The target was an ASCH domain-containing protein from Lactobacillaceae.

Target sequence: MTNEEFFQAAKDSGVVPADAKLQSSFQFGVEADELAALVLKGKKTATASALELYQIDNYPLPEEGAFDIVLNSADEPVCVIQNDGVVIETYNNVSRFHAAAEGEGDLSLAYWRRVHEAFFTEEFEKANLTFDPDQTPIVLESFHMVYPGFDLN

Starting minibinder: DREEAEEIVRYHLPRKRILEVEELPSDEAPAYRVILEDAEGRRYRVLLLILRENGDAYAQYQIERLPQ

A model of the two together, with the target as the first chain:
Amino acid sequence: MTNEEFFQAAKDSGVVPADAKLQSSFQFGVEADELAALVLKGKKTATASALELYQIDNYPLPEEGAFDIVLNSADEPVCVIQNDGVVIETYNNVSRFHAAAEGEGDLSLAYWRRVHEAFFTEEFEKANLTFDPDQTPIVLESFHMVYPGFDLN
Amino acid sequence: DREEAEEIVRYHLPRKRILEVEELPSDEAPAYRVILEDAEGRRYRVLLLILRENGDAYAQYQIERLPQ
């Protein structure tokens, strides 16, 4: 099933407005299958990206209210998410609420910082940029899955 | 608790203002209905469950825009 067909199915089910546009489709970074599964469980409702890497790739920032498709490691659509908020913080100002919303490990800020400091340091070195935890701006997105969705009851 | 639910909602929906919080009956996990308003006066209903794993809380939630 193509991304366009998958998004149309979400519209046909009534959970996505008929006139909505798809902002993007993407895999989460490392472990795309595992992270997509966390979204399907409702455990992952946030992600973090480096602002400077967005700028290098000439990507527009994500928009509040926009719809995206999460892909698995085979580039197949898994779910549709809707963005609930976009905030830019320096890395060291990222809160424990964000860490828990990413759904990884023991959900702690300490775990999140250990993993993401290593990740961003490596990604910035590859891009010939300097990662500075006190200064580097991080794009924080919150979101929720809308399709296939799940019943909270 | 209610304060935790509000903090979680403020984190996830930073550009919306909380108008009401109601705890819902639930046997499995604390559940809340939250009414919010954005800067244009549009209203939303959030239904959320607060779940814990290894000491920290996360939320499963759905949002519906209200007709107004």

All structures, and every judgment of whether binding rose, fell or held, were computed rather than measured.

The first mutant carried Y61F. The binder's Tyr61 lay against the target's Thr45, Asp84 and His144, and hydrogen-bonded to Asp84 and the Phe143 backbone. The mutation was predicted to make the binder hold the target about as well as before, and it was not kept. Phe61 touched only Thr45, but the binder's His12 took over the lost hydrogen bonds while giving up its own to Thr45, which probably compensated.

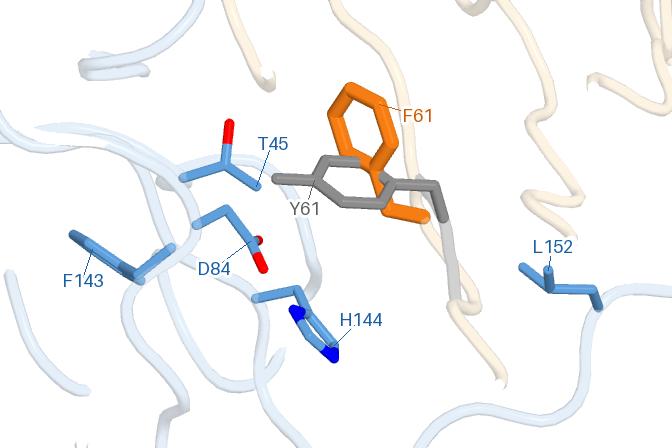
Y61F near the target's Thr45, Asp84 and Phe143, with the old side chain gray, the new one orange and target residues blue. The close-ups each come from a single predicted structure, whose polar contacts are dashed; a bond that most other predictions lack is treated as absent in the text.

L47M and Q62L came next. The binder's Leu47 grazed the target's Leu152, while Gln62 packed against it and hydrogen-bonded to the Phe150 backbone. In the model, the pair appeared to compromise binding severely. Met47 still only grazed Leu152, and Leu62 kept the packing without the hydrogen bond. That loss may have mattered, though neither mutation was tested alone.

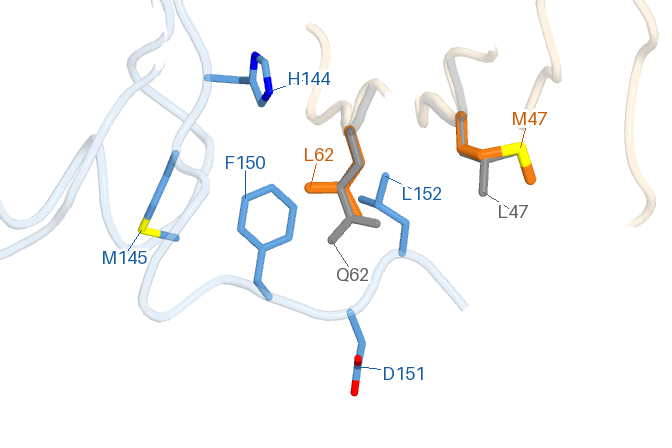
Q62L and L47M beside the target's Phe150 and Leu152.

H12E was paired with R15F. The binder's His12 hydrogen-bonded to the target's Thr45 and Ser142, and Arg15 formed a salt bridge with the target's Glu64. The predicted result was a major setback. No reliable pose emerged, perhaps because the pair removed a positive charge and added a negative one against an acidic surface.

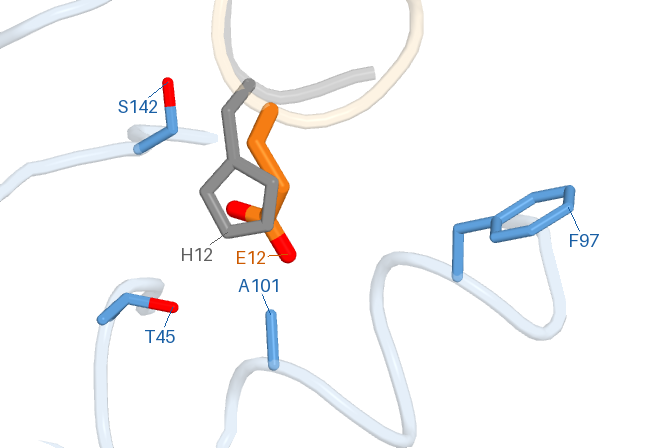
H12E, overlaid on the earlier pose, near the target's Thr45 and Ser142.

Another mutant combined I8G and L48E. Ile8, in the binder's first helix, rested on the target's Phe97, and Leu48 brushed the target's Leu152. With both mutations, engagement was expected to be badly impaired. The binder could not be placed with confidence. Glycine removes packing and weakens helices, and glutamate replaces a hydrophobic strand residue with a charge, so either could have been responsible.

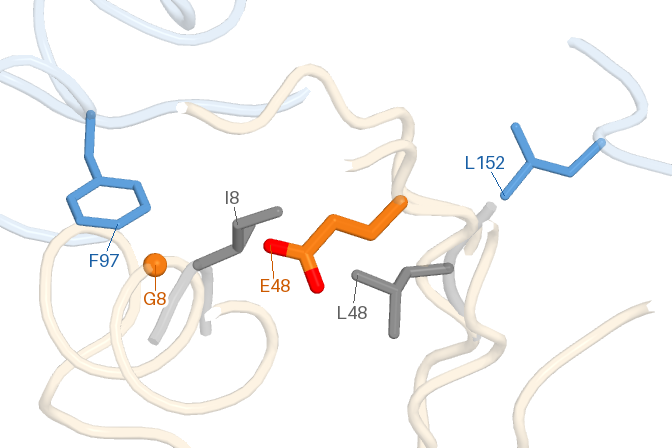
I8G and L48E with the target's Phe97 and Leu152.

L47V and Q60K followed. The binder's Leu47 hardly reached the target's Leu152, while Gln60 lay on the target's Gly42 and Phe150 and hydrogen-bonded to the Lys41 backbone. Together they were predicted to make the binder grip the target better, and this mutant became the working design. Lys60 gave up the hydrogen bond, but both new residues packed against Leu152. Fuller coverage of that leucine plausibly helped, although the credit could not be divided.

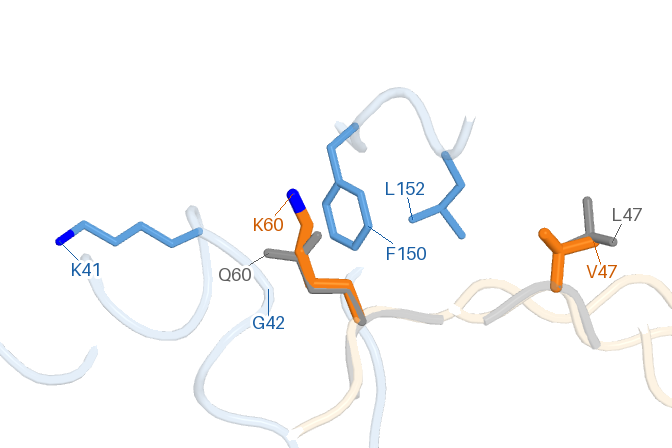
Q60K and L47V near the target's Gly42, Phe150 and Leu152.

P14A altered a binder loop where Pro14 sat on the target's Gly85 and Val87. It appeared to weaken modelled binding greatly. Ala14 made no lasting contact, and the binder's Tyr11 slipped off the target's Ala46. The proline ring probably supplied both a nonpolar surface and a fixed loop shape.

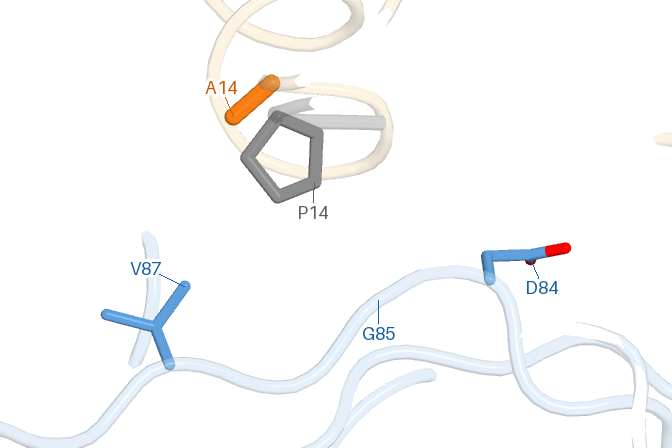
P14A opposite the target's Gly85 and Val87.

Y58H and A59V changed neighbors on the binder's fourth strand. Tyr58 packed against the target's Lys43 and Leu107, and Ala59 skimmed the target's Gly42 and Thr45. The computed outcome was a large setback. Both replacements kept those partners, although the binder's Lys60 left the target's Leu152 and Gln62 regained a hydrogen bond to the Phe150 backbone. These small shifts did not explain so large a drop.

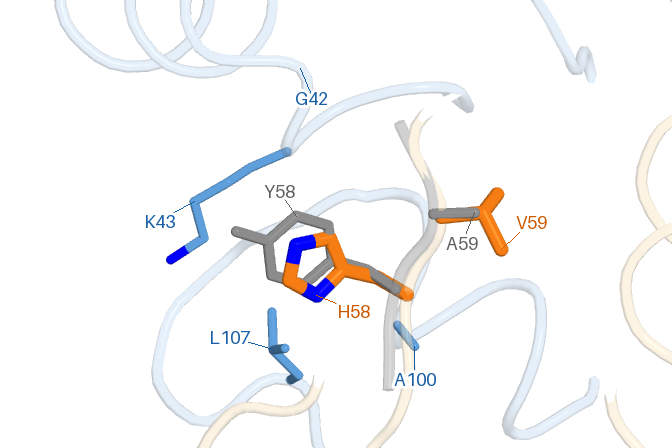
Y58H and A59V near the target's Gly42, Lys43 and Leu107.

Y11F and H12K were tried together. The binder's Tyr11 touched the target's Ala46, Phe97 and His98, hydrogen-bonding to the histidine, while His12 bonded to the target's Thr45 and Ser142. Engagement was expected to be impaired. Phe11 lost Ala46 and the hydrogen bond, and Lys12 held Thr45 but released Ser142. Either loss could have contributed.

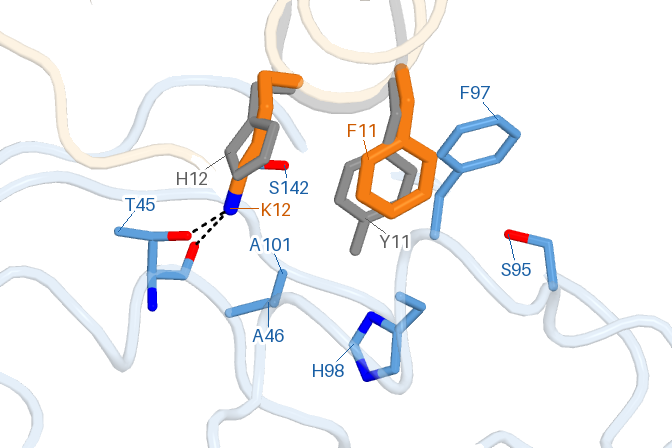
H12K and Y11F near the target's Thr45, His98 and Ser142.

Y11F was then made alone, removing the hydroxyl from the binder ring that met the target's Ala46, Phe97 and His98. It was predicted to leave the binder holding the target much as before, and the working design kept tyrosine. Phe11 packed against Phe97, His98 and Ala101. The hydrogen bond thus seemed dispensable, pointing to H12K as the likelier cause of the preceding decline.

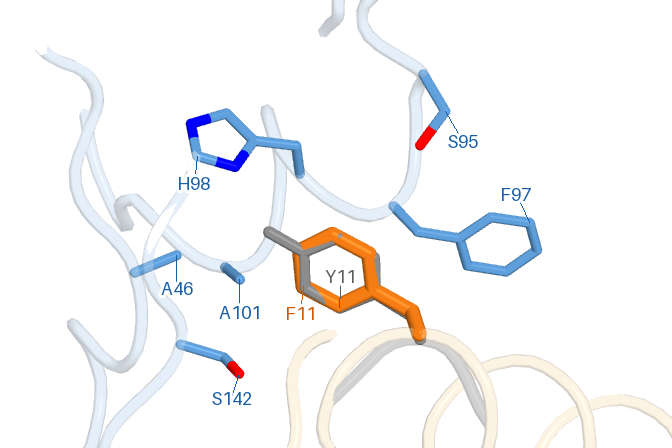
Y11F beside the target's Phe97, His98 and Ala101.

P14N put a polar side chain where the binder's proline covered the target's Gly85 and Val87. In the model, it appeared to compromise binding heavily. Asn14 only brushed Val87, and the binder's Tyr11 again lost the target's Ala46. The resemblance to P14A suggested that this site depended on proline's shape and rigidity.

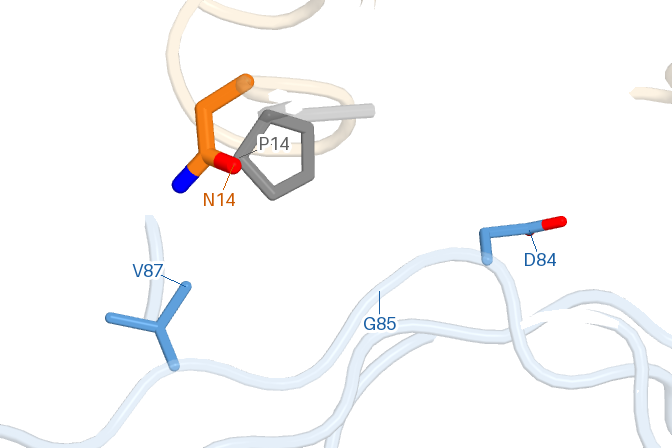
P14N opposite the target's Gly85 and Val87.

Y58E replaced the binder ring lying on the target's Lys43 and Leu107. The prediction amounted to a severe setback. No dependable pose was found. Although glutamate might have paired with the lysine, the site seemed to need a broad ring over the leucine and the lysine's nonpolar stem.

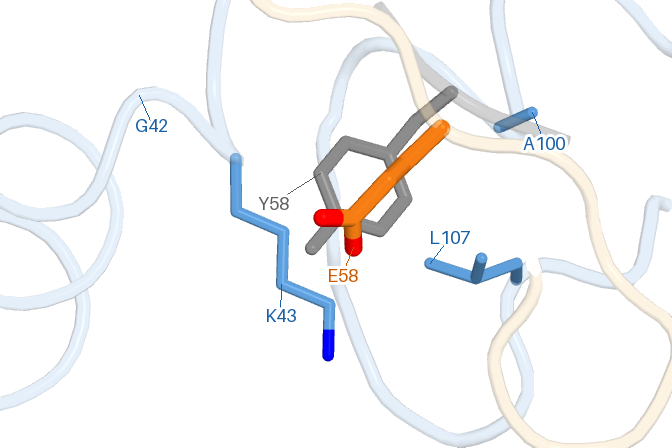
Y58E, overlaid on the earlier pose, near the target's Lys43 and Leu107.

E7D shortened the binder's Glu7, which leaned on the target's Phe97. Engagement was expected to be preserved, and the working design stayed unchanged. Asp7 still reached Phe97, suggesting that the length of this acidic side chain mattered little.

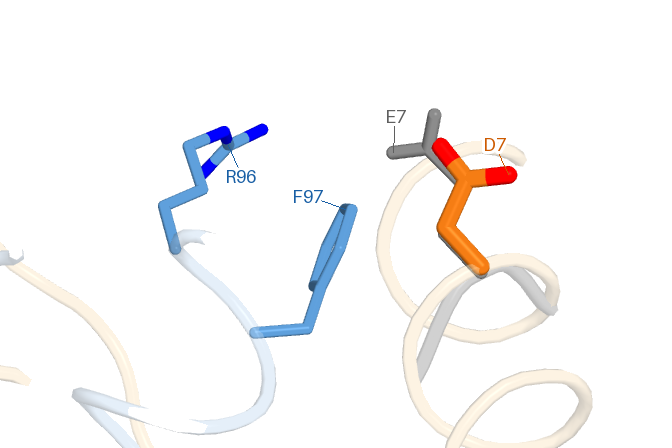
E7D beside the target's Arg96 and Phe97.

L13F enlarged the binder's Leu13, a loop residue against the target's Asp84. It was predicted to make the binder hold the target better and joined the working design. Phe13 kept the same partner, while the binder's Gln62 recovered its hydrogen bond to the target's Phe150 backbone. That bond had also returned in mutants that did not improve, so the contacts left the gain unexplained.

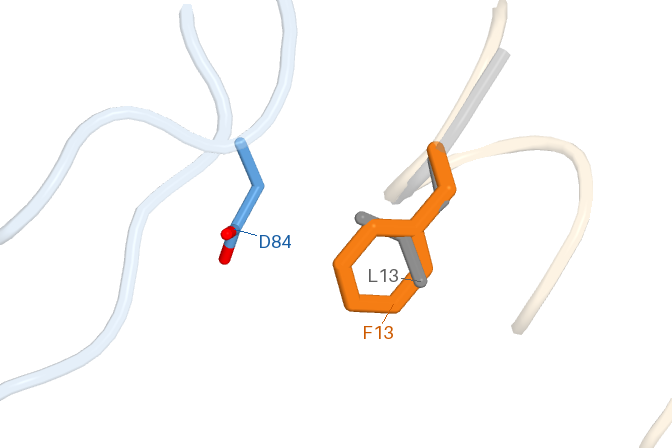
L13F against the target's Asp84.

Y11L was combined with A59L. The binder's Tyr11 now contacted the target's Ala46, Phe97, His98 and Ala101, while Ala59 lay at the edge of the target's Gly42 and Thr45. The pair appeared to reduce computed binding sharply. Leu11 lost both alanines and the His98 hydrogen bond, and Leu59 gained nothing. Losing the aromatic ring or crowding position 59 could each have been the cause.

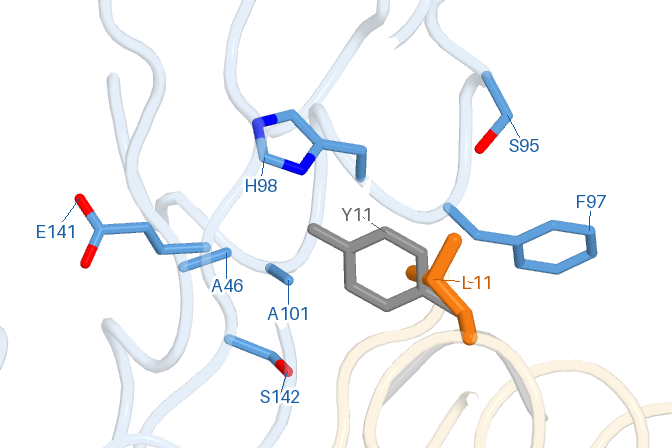
Y11L near the target's Ala46, Phe97, His98 and Ala101.

N54R lengthened the binder's Asn54, a loop residue just in reach of the target's Asp106. The predicted result was an improvement, and the mutation entered the working design. Arg54 formed a salt bridge with Asp106, and the binder's Gly55 made a backbone hydrogen bond to the same residue. The binder's Glu4 and Asp56 also paired with the target's Arg96. The long, positive side chain probably drew this edge of the interface closed.

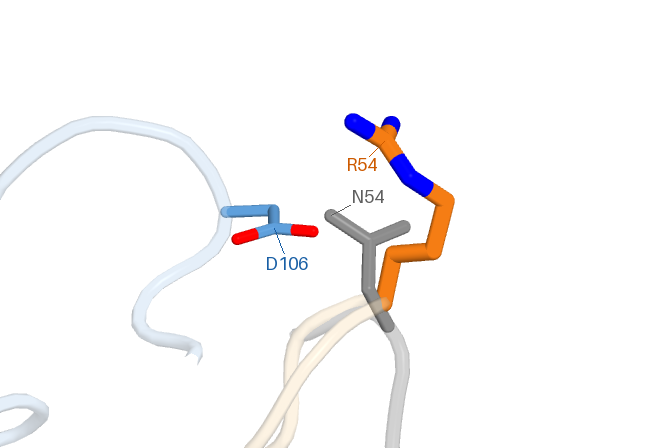
N54R beside the target's Asp106.

K60E reversed the charge of the binder's Lys60, which lay across the target's Gly42, Phe150 and Leu152. Engagement was expected to be strongly impaired. Glu60 lost Leu152, and the binder's salt bridges to the target's Arg96 and backbone bond to Asp106 disappeared. Repulsion from the target's nearby Asp151 may have shifted the binder.

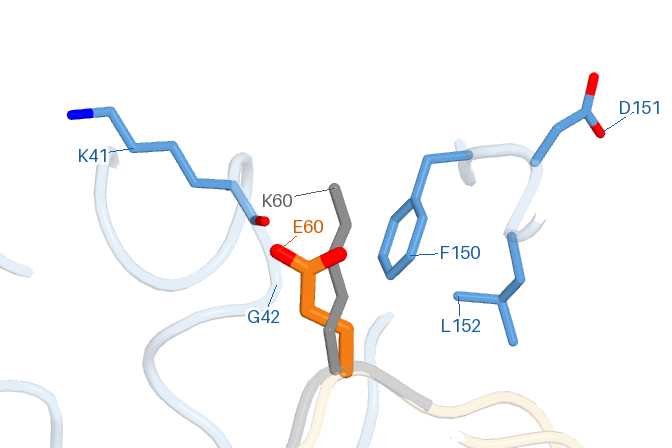
K60E near the target's Phe150, Asp151 and Leu152.

The best design carried L13F, L47V, N54R and Q60K. It was predicted to bind far better than the starting minibinder, with a confidently modelled interface.

Final sequence: DREEAEEIVRYHFPRKRILEVEELPSDEAPAYRVILEDAEGRRYRVVLLILRERGDAYAKYQIERLPQ

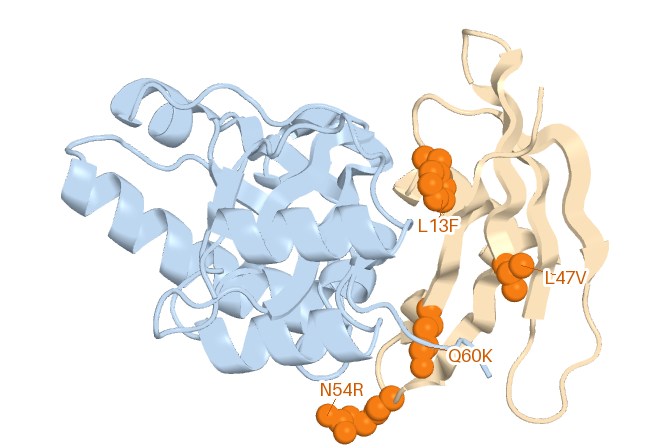
The final complex, with the target pale blue, the binder pale orange and the side chains changed from the start as orange spheres.

For this target, the predictions favored a binder with proline at position 14 over the target's Gly85 and Val87, tyrosine at 58 over its Lys43 and Leu107, and an aromatic ring at 11 against its Phe97 and His98. They also favored phenylalanine at binder position 13, arginine at 54 facing the target's Asp106, and valine at 47 together with lysine at 60 around its Leu152. The binder's His12 seemed worth keeping, while Glu7 could be shortened and Tyr11 or Tyr61 could each lose its hydroxyl at little predicted cost.

The clearest changes to avoid were replacing Pro14 and putting glutamate at binder position 58 or 60. Mutants that altered the binder's Ile8, Arg15, Leu48 or Gln62, or enlarged Ala59, also fared poorly in the models, but each carried a second mutation, so those warnings were less certain.